# Side-chain chemistry at a nanobody interface with a NAC domain

The site on the NAC domain-containing protein of *Leersia perrieri* posed a mixed chemical problem. Its strands and loops placed hydrophobic side chains beside histidines and charged groups, so a binder had to cover nonpolar surface without leaving polar atoms buried and unpaired. The structures and outcomes described here were all computed, and none was tested by experiment.

Target sequence: MSEFVFDRVPPKDTENLIHHADLYGGEPNDLAGMFAPVERCDNGDRFFFTSCKQHNESERKAGDGTWVRLSNMEVKNDEGVKVGETQSFRFKKDGMYTEWLMEEHHCAVQQAVASEEEPVICRMYML

Starting nanobody: QVQLQESGGGLVQPGGSLRLSCAASGTDYVPLYMGWYRQAPGKERELVASIIFLFFKYYAESVEGRFTISRDNVKNTLYLQMNSLKPEDTAMYYCRDFLSDSWGQGTQVTVSS

Folding the sequences together gives this model.
């Protein structure tokens, strides 16, 4: 019944901070060369609105490397009600962890989806 | 098609506080990137604050430290807590969903003695 609405065309103004691109379709170094970080951010924060096909796994493949999950934390509002989850990842390539970090922000109230893909907002940054 | 409804505006004395609300409805999705704009008479509409998900917040310099944007995605409602209000904060305030480029009808805030 429900459809994802996250595939809408983004606003055109210069205040849009989210890139509509597949975070898992490239390695973080390549993505950083393609997408500008948020202005006035020390960690080079980049935000992506993307679909996660691997949400049931502890790893996310990207190019020749892998985002390895470090943590999964519940997000609760002021009333203690779960409203989402934040999963943290570190990029590993050639057997070595890199300095690239990623957070997946999952919304607890999303409608049921027709596929196993889950829309997420991702923050990509460096230590 | 998301529908946005603002509330909480009104007349307040300088130094006072108001809390604006923006209820989102009419769709199966959760608006994840939203903001508040304002337009004073004779001026251009300006971004006051925006929020990505629940955490990543932006504020215009003129309101930083006085205004707080927040969101409850279970209630599908965006908030703007406005403290230490000044006459220059007088404006029509609008909420916006950036992803659908949807706007509310606005709520008037008037700060005068």

Residues are numbered sequentially along each chain, not by an antibody scheme, and substitutions always refer to the binder. Initially, its second complementarity-determining region (CDR2) lay mainly against the target's strands, while CDR1 reached both strands and a loop. CDR3 and the framework added packing and polar contacts.

## 1. Phe53Arg

Phe53 in CDR2 rested on target His105 and Cys107. The binder with Phe53Arg was predicted to underperform the starting design. It could not be placed reliably, perhaps because a charged group suited this partly nonpolar patch less than a ring did.

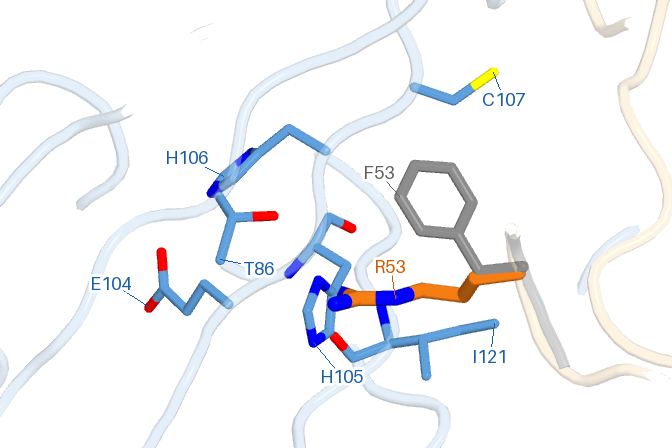
Phe53Arg, overlaid on the earlier pose, with the old side chain gray, the new one orange and target residues, including His105 and Cys107, blue. Dashes in these pictures mark polar contacts in a single prediction; the discussion ignores those that don't recur across predictions.

## 2. Tyr29Lys, Phe56Pro and Leu99Asp

Binder Tyr29 had no steady partner, Phe56 touched target Phe47, His105 and Arg123, and Leu99 met target His20. With lysine, proline and aspartate in their places, the modelled interaction was weakened. No dependable pose emerged, and no single substitution could be blamed.

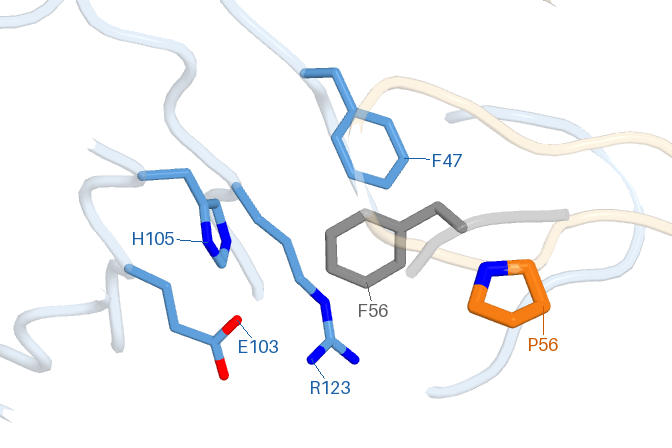
Phe56Pro beside target Phe47, His105 and Arg123.

## 3. Leu32Met

Leu32 in CDR1 contacted target Ile121. Leu32Met improved predicted binding and was carried forward. Methionine kept that contact and added target Cys107, probably through its longer, flexible chain. The pose shifted, bringing binder Phe56 and Lys57 against target Phe4 and Glu3, respectively.

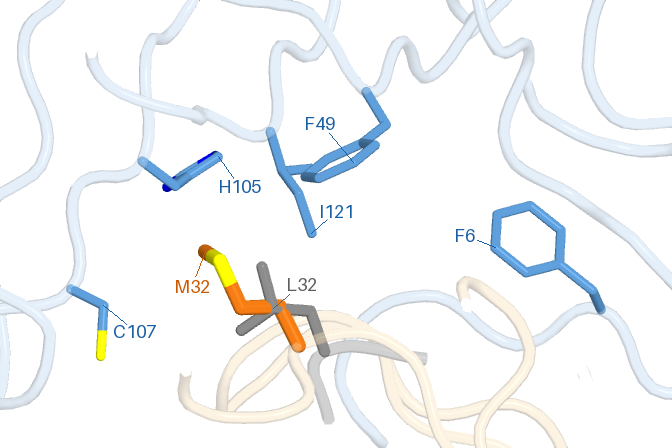
Leu32Met beside target Phe49, Cys107 and Ile121.

## 4. Tyr29His, Leu54Trp and Tyr58Glu

Binder Tyr29 still lacked a partner, while Leu54 touched target Val83 and Tyr58 lay on target Phe6 and Leu17. The computed verdict on this variant was an impaired binder. Its placement was uncertain, although crowding at position 54 or a charge at 58 could have contributed.

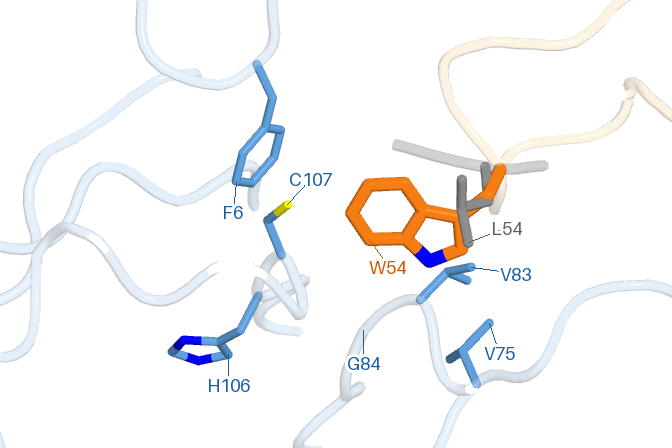
Leu54Trp beside target Val75, Val83 and His106.

## 5. Met32Leu, Tyr33Trp and Phe56Tyr

Binder Met32 touched target Cys107 and Ile121; Tyr33, target Leu17 and Ile18; and Phe56, target Phe4, Phe47, His105 and Arg123. Together the substitutions were expected to make the nanobody bind worse. In a shifted pose, Trp33 added target Glu15 and Asn16, but Leu32 lost target Cys107. Tyr56 hydrogen-bonded to target Arg123 while leaving Phe4 and His105. The gains apparently did not repay the lost packing.

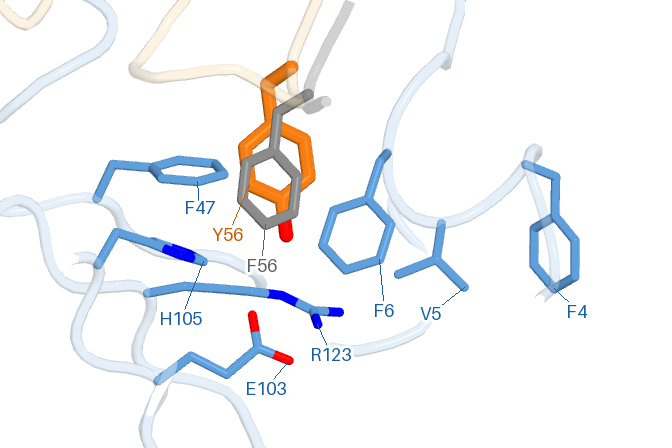
Phe56Tyr beside target Phe4, Phe47, His105 and Arg123.

## 6. Tyr29Arg, Phe55Glu and Tyr58Thr

Binder Phe55 covered target Val75 and His105, Tyr58 met target Phe6 and Leu17, and Tyr29 had no lasting contact. The substitutions seemed to hurt predicted binding. In the altered pose Arg29 reached target Ala108, but Glu55 approached target Glu103, Thr58 only grazed target Leu17, and binder Phe56 lost much of its packing. Repulsion between carboxylates and the removal of aromatic surface were both plausible causes.

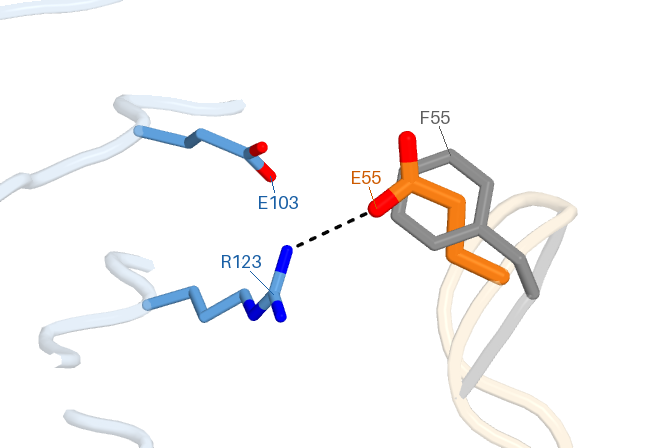
Phe55Glu near target Glu103 and Arg123, with the old binder overlaid on the new pose.

## 7. Tyr29Phe, Leu54Pro and Tyr58Phe

Binder Leu54 rested on target Val83 and Tyr58 on target Phe6 and Leu17, with Tyr29 unengaged. The variant was predicted to outbind the best design so far by a wide margin, and all three substitutions were kept. Phe29 met target Gln110, Pro54 settled on target Val75 and His105, and Phe58 added target Val38 and Phe47, although binder Phe55 lost target His105. Removing the hydroxyl may have eased ring 58 into nonpolar surroundings, but no substitution was isolated as the cause.

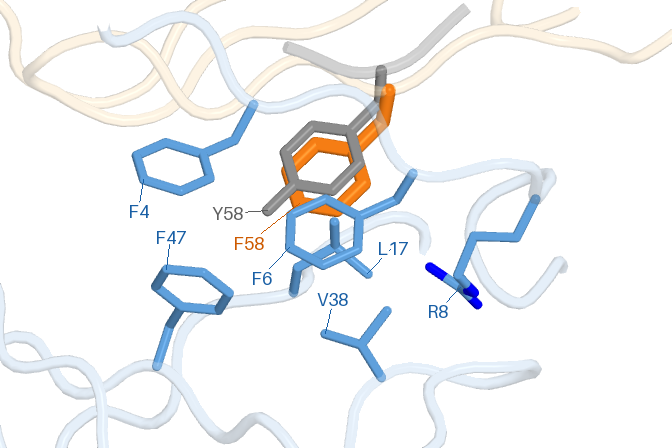
Tyr58Phe beside target Phe6, Leu17, Val38 and Phe47.

## 8. Val30Leu

Val30 in CDR1 touched target Cys107 and Val109 and made a backbone hydrogen bond to target Gln110. In the Val30Leu variant, the modelled interaction was strengthened, and the substitution was retained. The binder repositioned so that Leu30 lay on target Phe49 and Pro119, Met32 also reached that phenylalanine, and Pro31 met target Cys107. This nonpolar cluster presumably outweighed the contacts surrendered, including that of binder Phe29 with target Gln110.

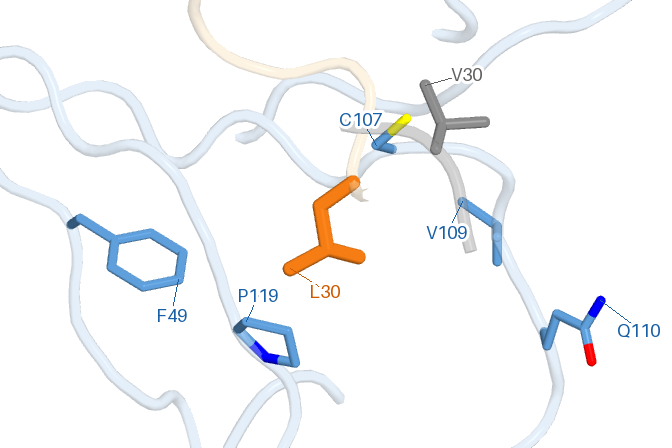
Val30Leu beside target Phe49, Cys107 and Pro119.

## 9. Phe98Leu

Phe98 in CDR3 leaned on target Asn16. Phe98Leu left predicted binding about the same and was not adopted. Leucine merely brushed target Glu15 and Asn16, while a shift let binder Phe55 form a backbone hydrogen bond with target Phe4. Either the ring mattered little or gains elsewhere compensated.

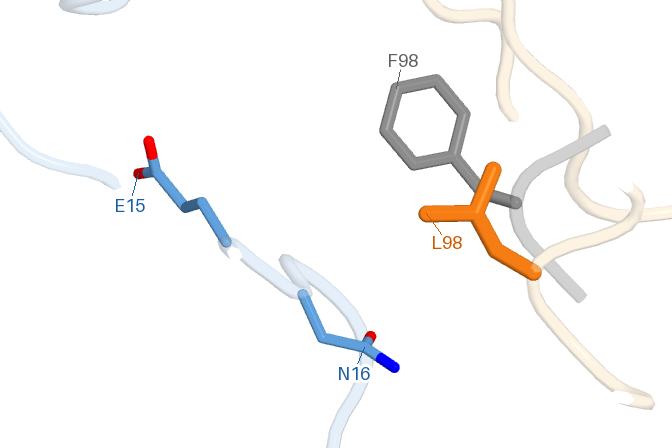
Phe98Leu beside target Glu15 and Asn16.

## 10. Phe56Ile

Binder Phe56 spanned target Phe47, His105 and Arg123. The prediction for Phe56Ile was an impaired binder. The pose moved, and of those partners isoleucine kept only Phe47. Hydrophobicity alone seemed insufficient, perhaps because a flat ring lies better against histidine and arginine.

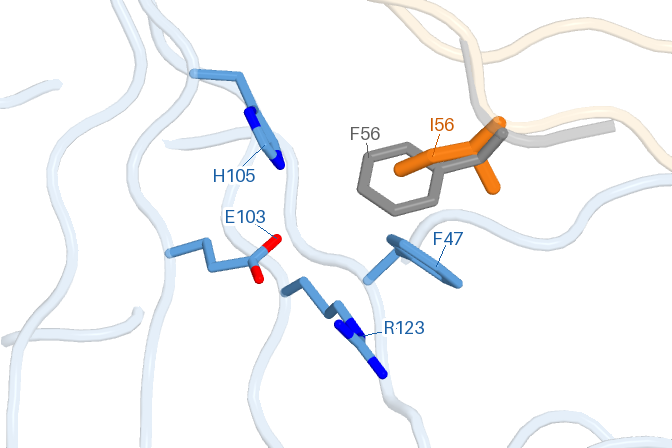
Phe56Ile beside target Phe47, His105 and Arg123.

## 11. Ser50Thr, Phe56Val and Leu99Glu

Binder Ser50 skimmed target Leu17, Phe56 covered target Phe47, His105 and Arg123, and Leu99 now touched target Phe49. The substitutions were expected to make the nanobody bind far worse. No trustworthy pose was obtained. Losing ring 56 probably contributed, as with isoleucine, and a carboxylate near target Phe49 may have added to the cost.

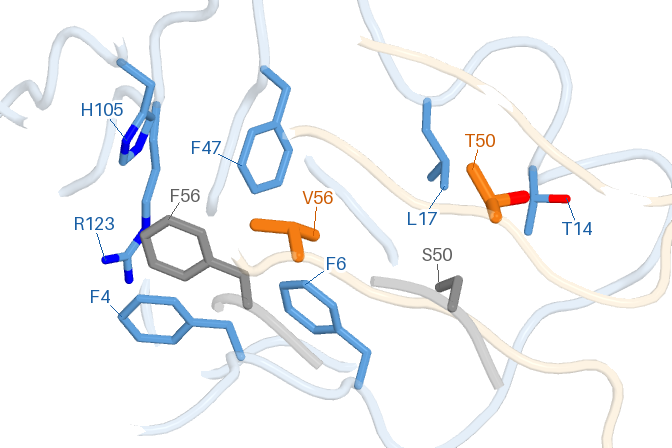
Phe56Val and Ser50Thr beside target Leu17, Phe47, His105 and Arg123.

## 12. Ile52Phe, Phe53Trp and Pro54Phe

In CDR2, Ile52 touched target Leu17, Ile18 and Phe47; Phe53, target Val83 and His105 through Cys107; and Pro54, target Val75 and His105. Enlarging all three seemed to hurt predicted binding severely. Phe52 kept target Ile18 but traded its other partners for Ile121, Trp53 and Phe54 both left target His105, and binder Tyr33 lost its hydrogen bond to target Leu17. The combined bulk probably displaced a closely fitted loop.

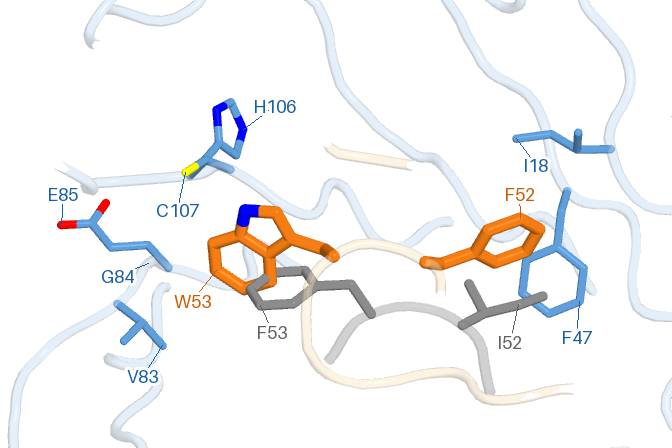
Phe53Trp and Ile52Phe beside target Ile18, Phe47, Val83 and Cys107.

## 13. Phe58Val

Binder Phe58 lay against target Leu17, Val38 and Phe47. The binder with Phe58Val was predicted to underperform the best design so far. In the shifted pose valine made only glancing contact with target Leu17, suggesting that it was too short to cover this patch.

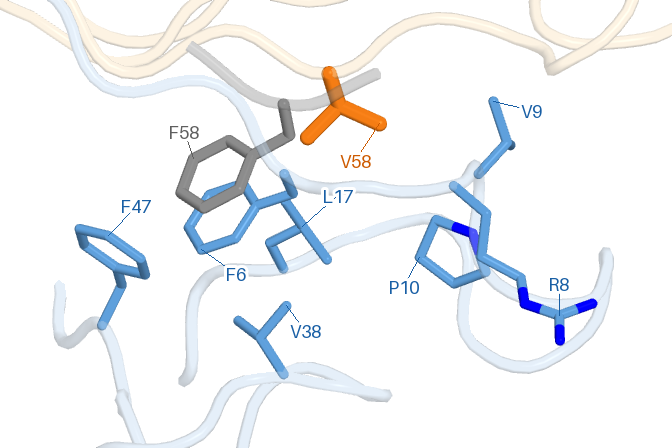
Phe58Val beside target Leu17, Val38 and Phe47.

## 14. Leu99Ile

Leu99 in CDR3 contacted target Phe49. In the Leu99Ile variant, the modelled interaction was essentially preserved, and leucine stayed in the design. Isoleucine met the same ring, so the position of the branch seemed unimportant.

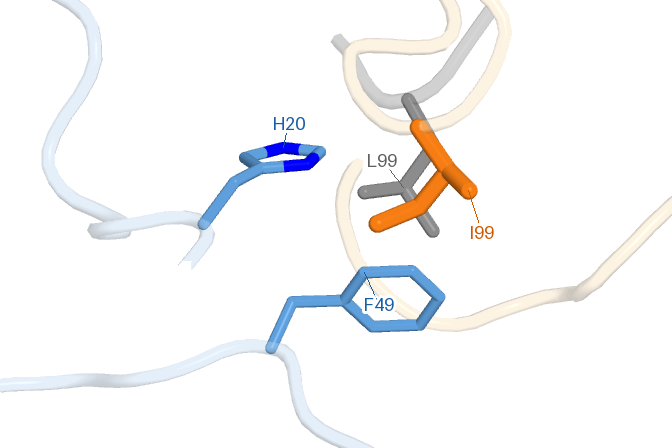
Leu99Ile beside target His20 and Phe49.

## 15. Tyr33Leu, Pro54Thr and Tyr59Ser

Binder Tyr33 hydrogen-bonded to the backbone of target Glu15 and Leu17 and rested on Leu17 and Ile18. Binder Pro54 touched target Val75 and His105, and Tyr59 grazed target Arg40. The substitutions greatly worsened predicted binding. As the binder moved, Leu33 met target Ile18 and Ile121 without hydrogen bonding, and Thr54 scarcely reached the target. Binder Ser59 and Glu64 gained polar contacts with target Arg40, which apparently could not compensate.

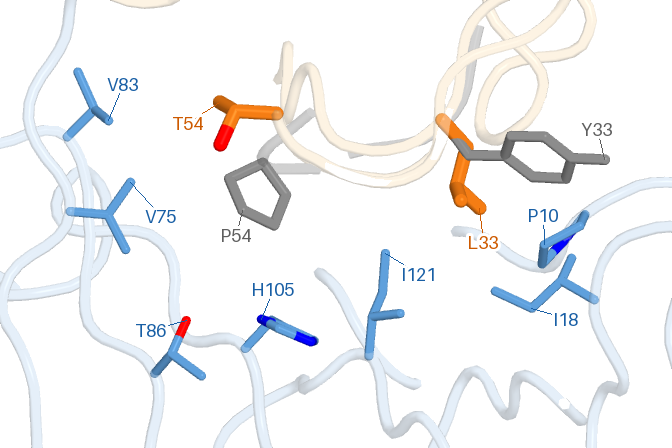
Tyr33Leu and Pro54Thr beside target Ile18, Val75, Val83 and Ile121.

## 16. Phe53Trp

Binder Phe53 sat on target Val83, His105, His106 and Cys107. For Phe53Trp alone, the computed verdict was a poorer binder. In a shifted pose, tryptophan kept those partners, added target Val75 and hydrogen-bonded to the backbone of target His106. The contacts therefore did not explain the decline.

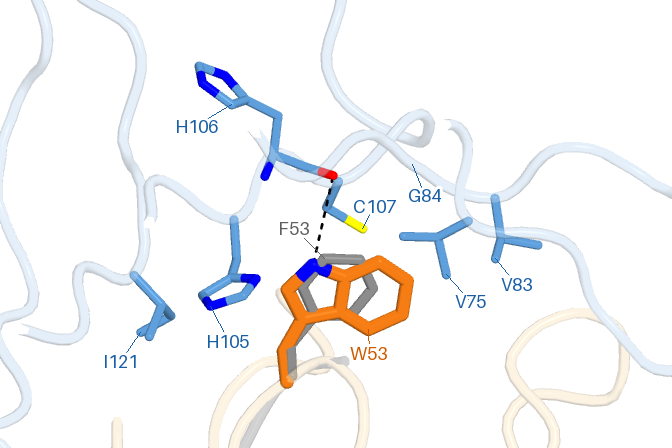
Phe53Trp beside target Val75, Val83, His105 and His106.

## 17. Met32Pro

Binder Met32 bridged target Phe49, Cys107 and Ile121. Met32Pro was expected to make the nanobody bind far worse. Proline retained only target Ile121, and as the pose changed, binder Leu30 and Pro31 also lost their partners. Its short reach and constrained backbone probably disrupted the whole CDR1 cluster.

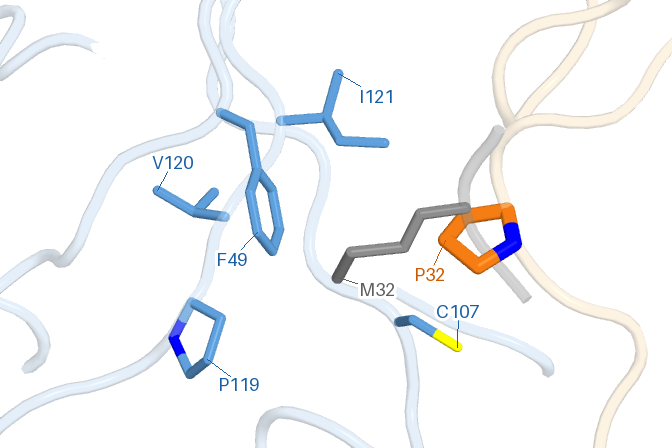
Met32Pro beside target Phe49, Cys107 and Ile121.

## 18. Ile52Asn

Binder Ile52 nestled among target Leu17, Ile18 and Phe47. Ile52Asn seemed to hurt predicted binding greatly. Asparagine touched target Ile121 instead, and the accompanying shift drew binder Leu30 and Met32 off target Phe49. An amide was probably too polar for this hydrophobic patch.

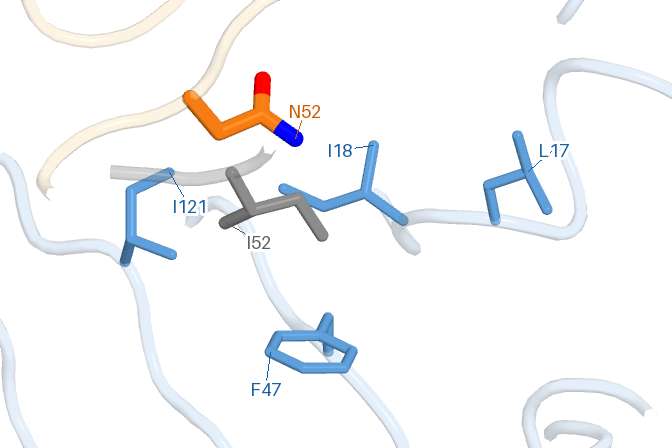
Ile52Asn beside target Leu17, Ile18, Phe47 and Ile121.

## The final design and the preferences of the site

The best design overall was variant 8, which carried Tyr29Phe, Val30Leu, Leu32Met, Leu54Pro and Tyr58Phe. It was predicted to bind far better than the starting nanobody, with a confidently modelled interface.

Final sequence: QVQLQESGGGLVQPGGSLRLSCAASGTDFLPMYMGWYRQAPGKERELVASIIFPFFKFYAESVEGRFTISRDNVKNTLYLQMNSLKPEDTAMYYCRDFLSDSWGQGTQVTVSS

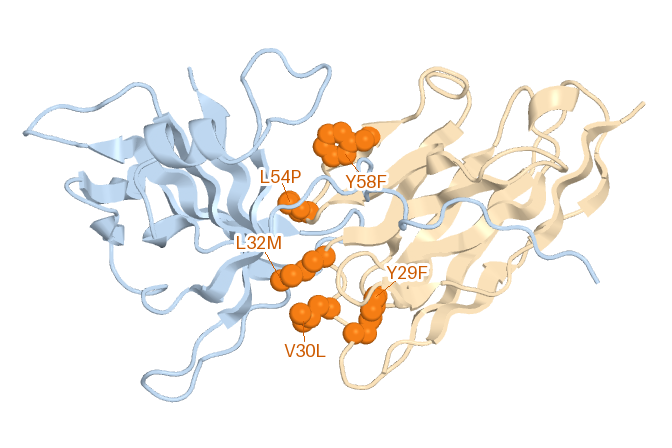
The final complex, with the target pale blue, the binder pale orange and side chains that differ from the start as orange spheres.

The predictions favored a largely nonpolar interface carried by CDR1 and CDR2. In CDR1 they preferred leucine at 30 and methionine at 32, which together covered target Phe49, Cys107, Pro119 and Ile121. In CDR2 they preferred isoleucine at 52 and phenylalanine at 56 and 58 around target Phe47, with phenylalanine at 53 against target His105 through Cys107.

Binder Tyr33, with its hydrogen bonds to the target backbone, also belonged to the favored arrangement, as did Pro54 and Phe55, although these were changed only in combinations. Salt bridges from binder Glu61 and Arg96 to target Arg40 and Asp13 were present but untested. CDR3 positions 98 and 99 each tolerated another hydrophobic residue.

The predictions disfavored variants that put charged or polar groups on the nonpolar patches, aliphatic residues at 56 or 58, proline at 32, or extra bulk across 52 to 54. Overall, they favored hydrophobic side chains matched to each patch in length and shape.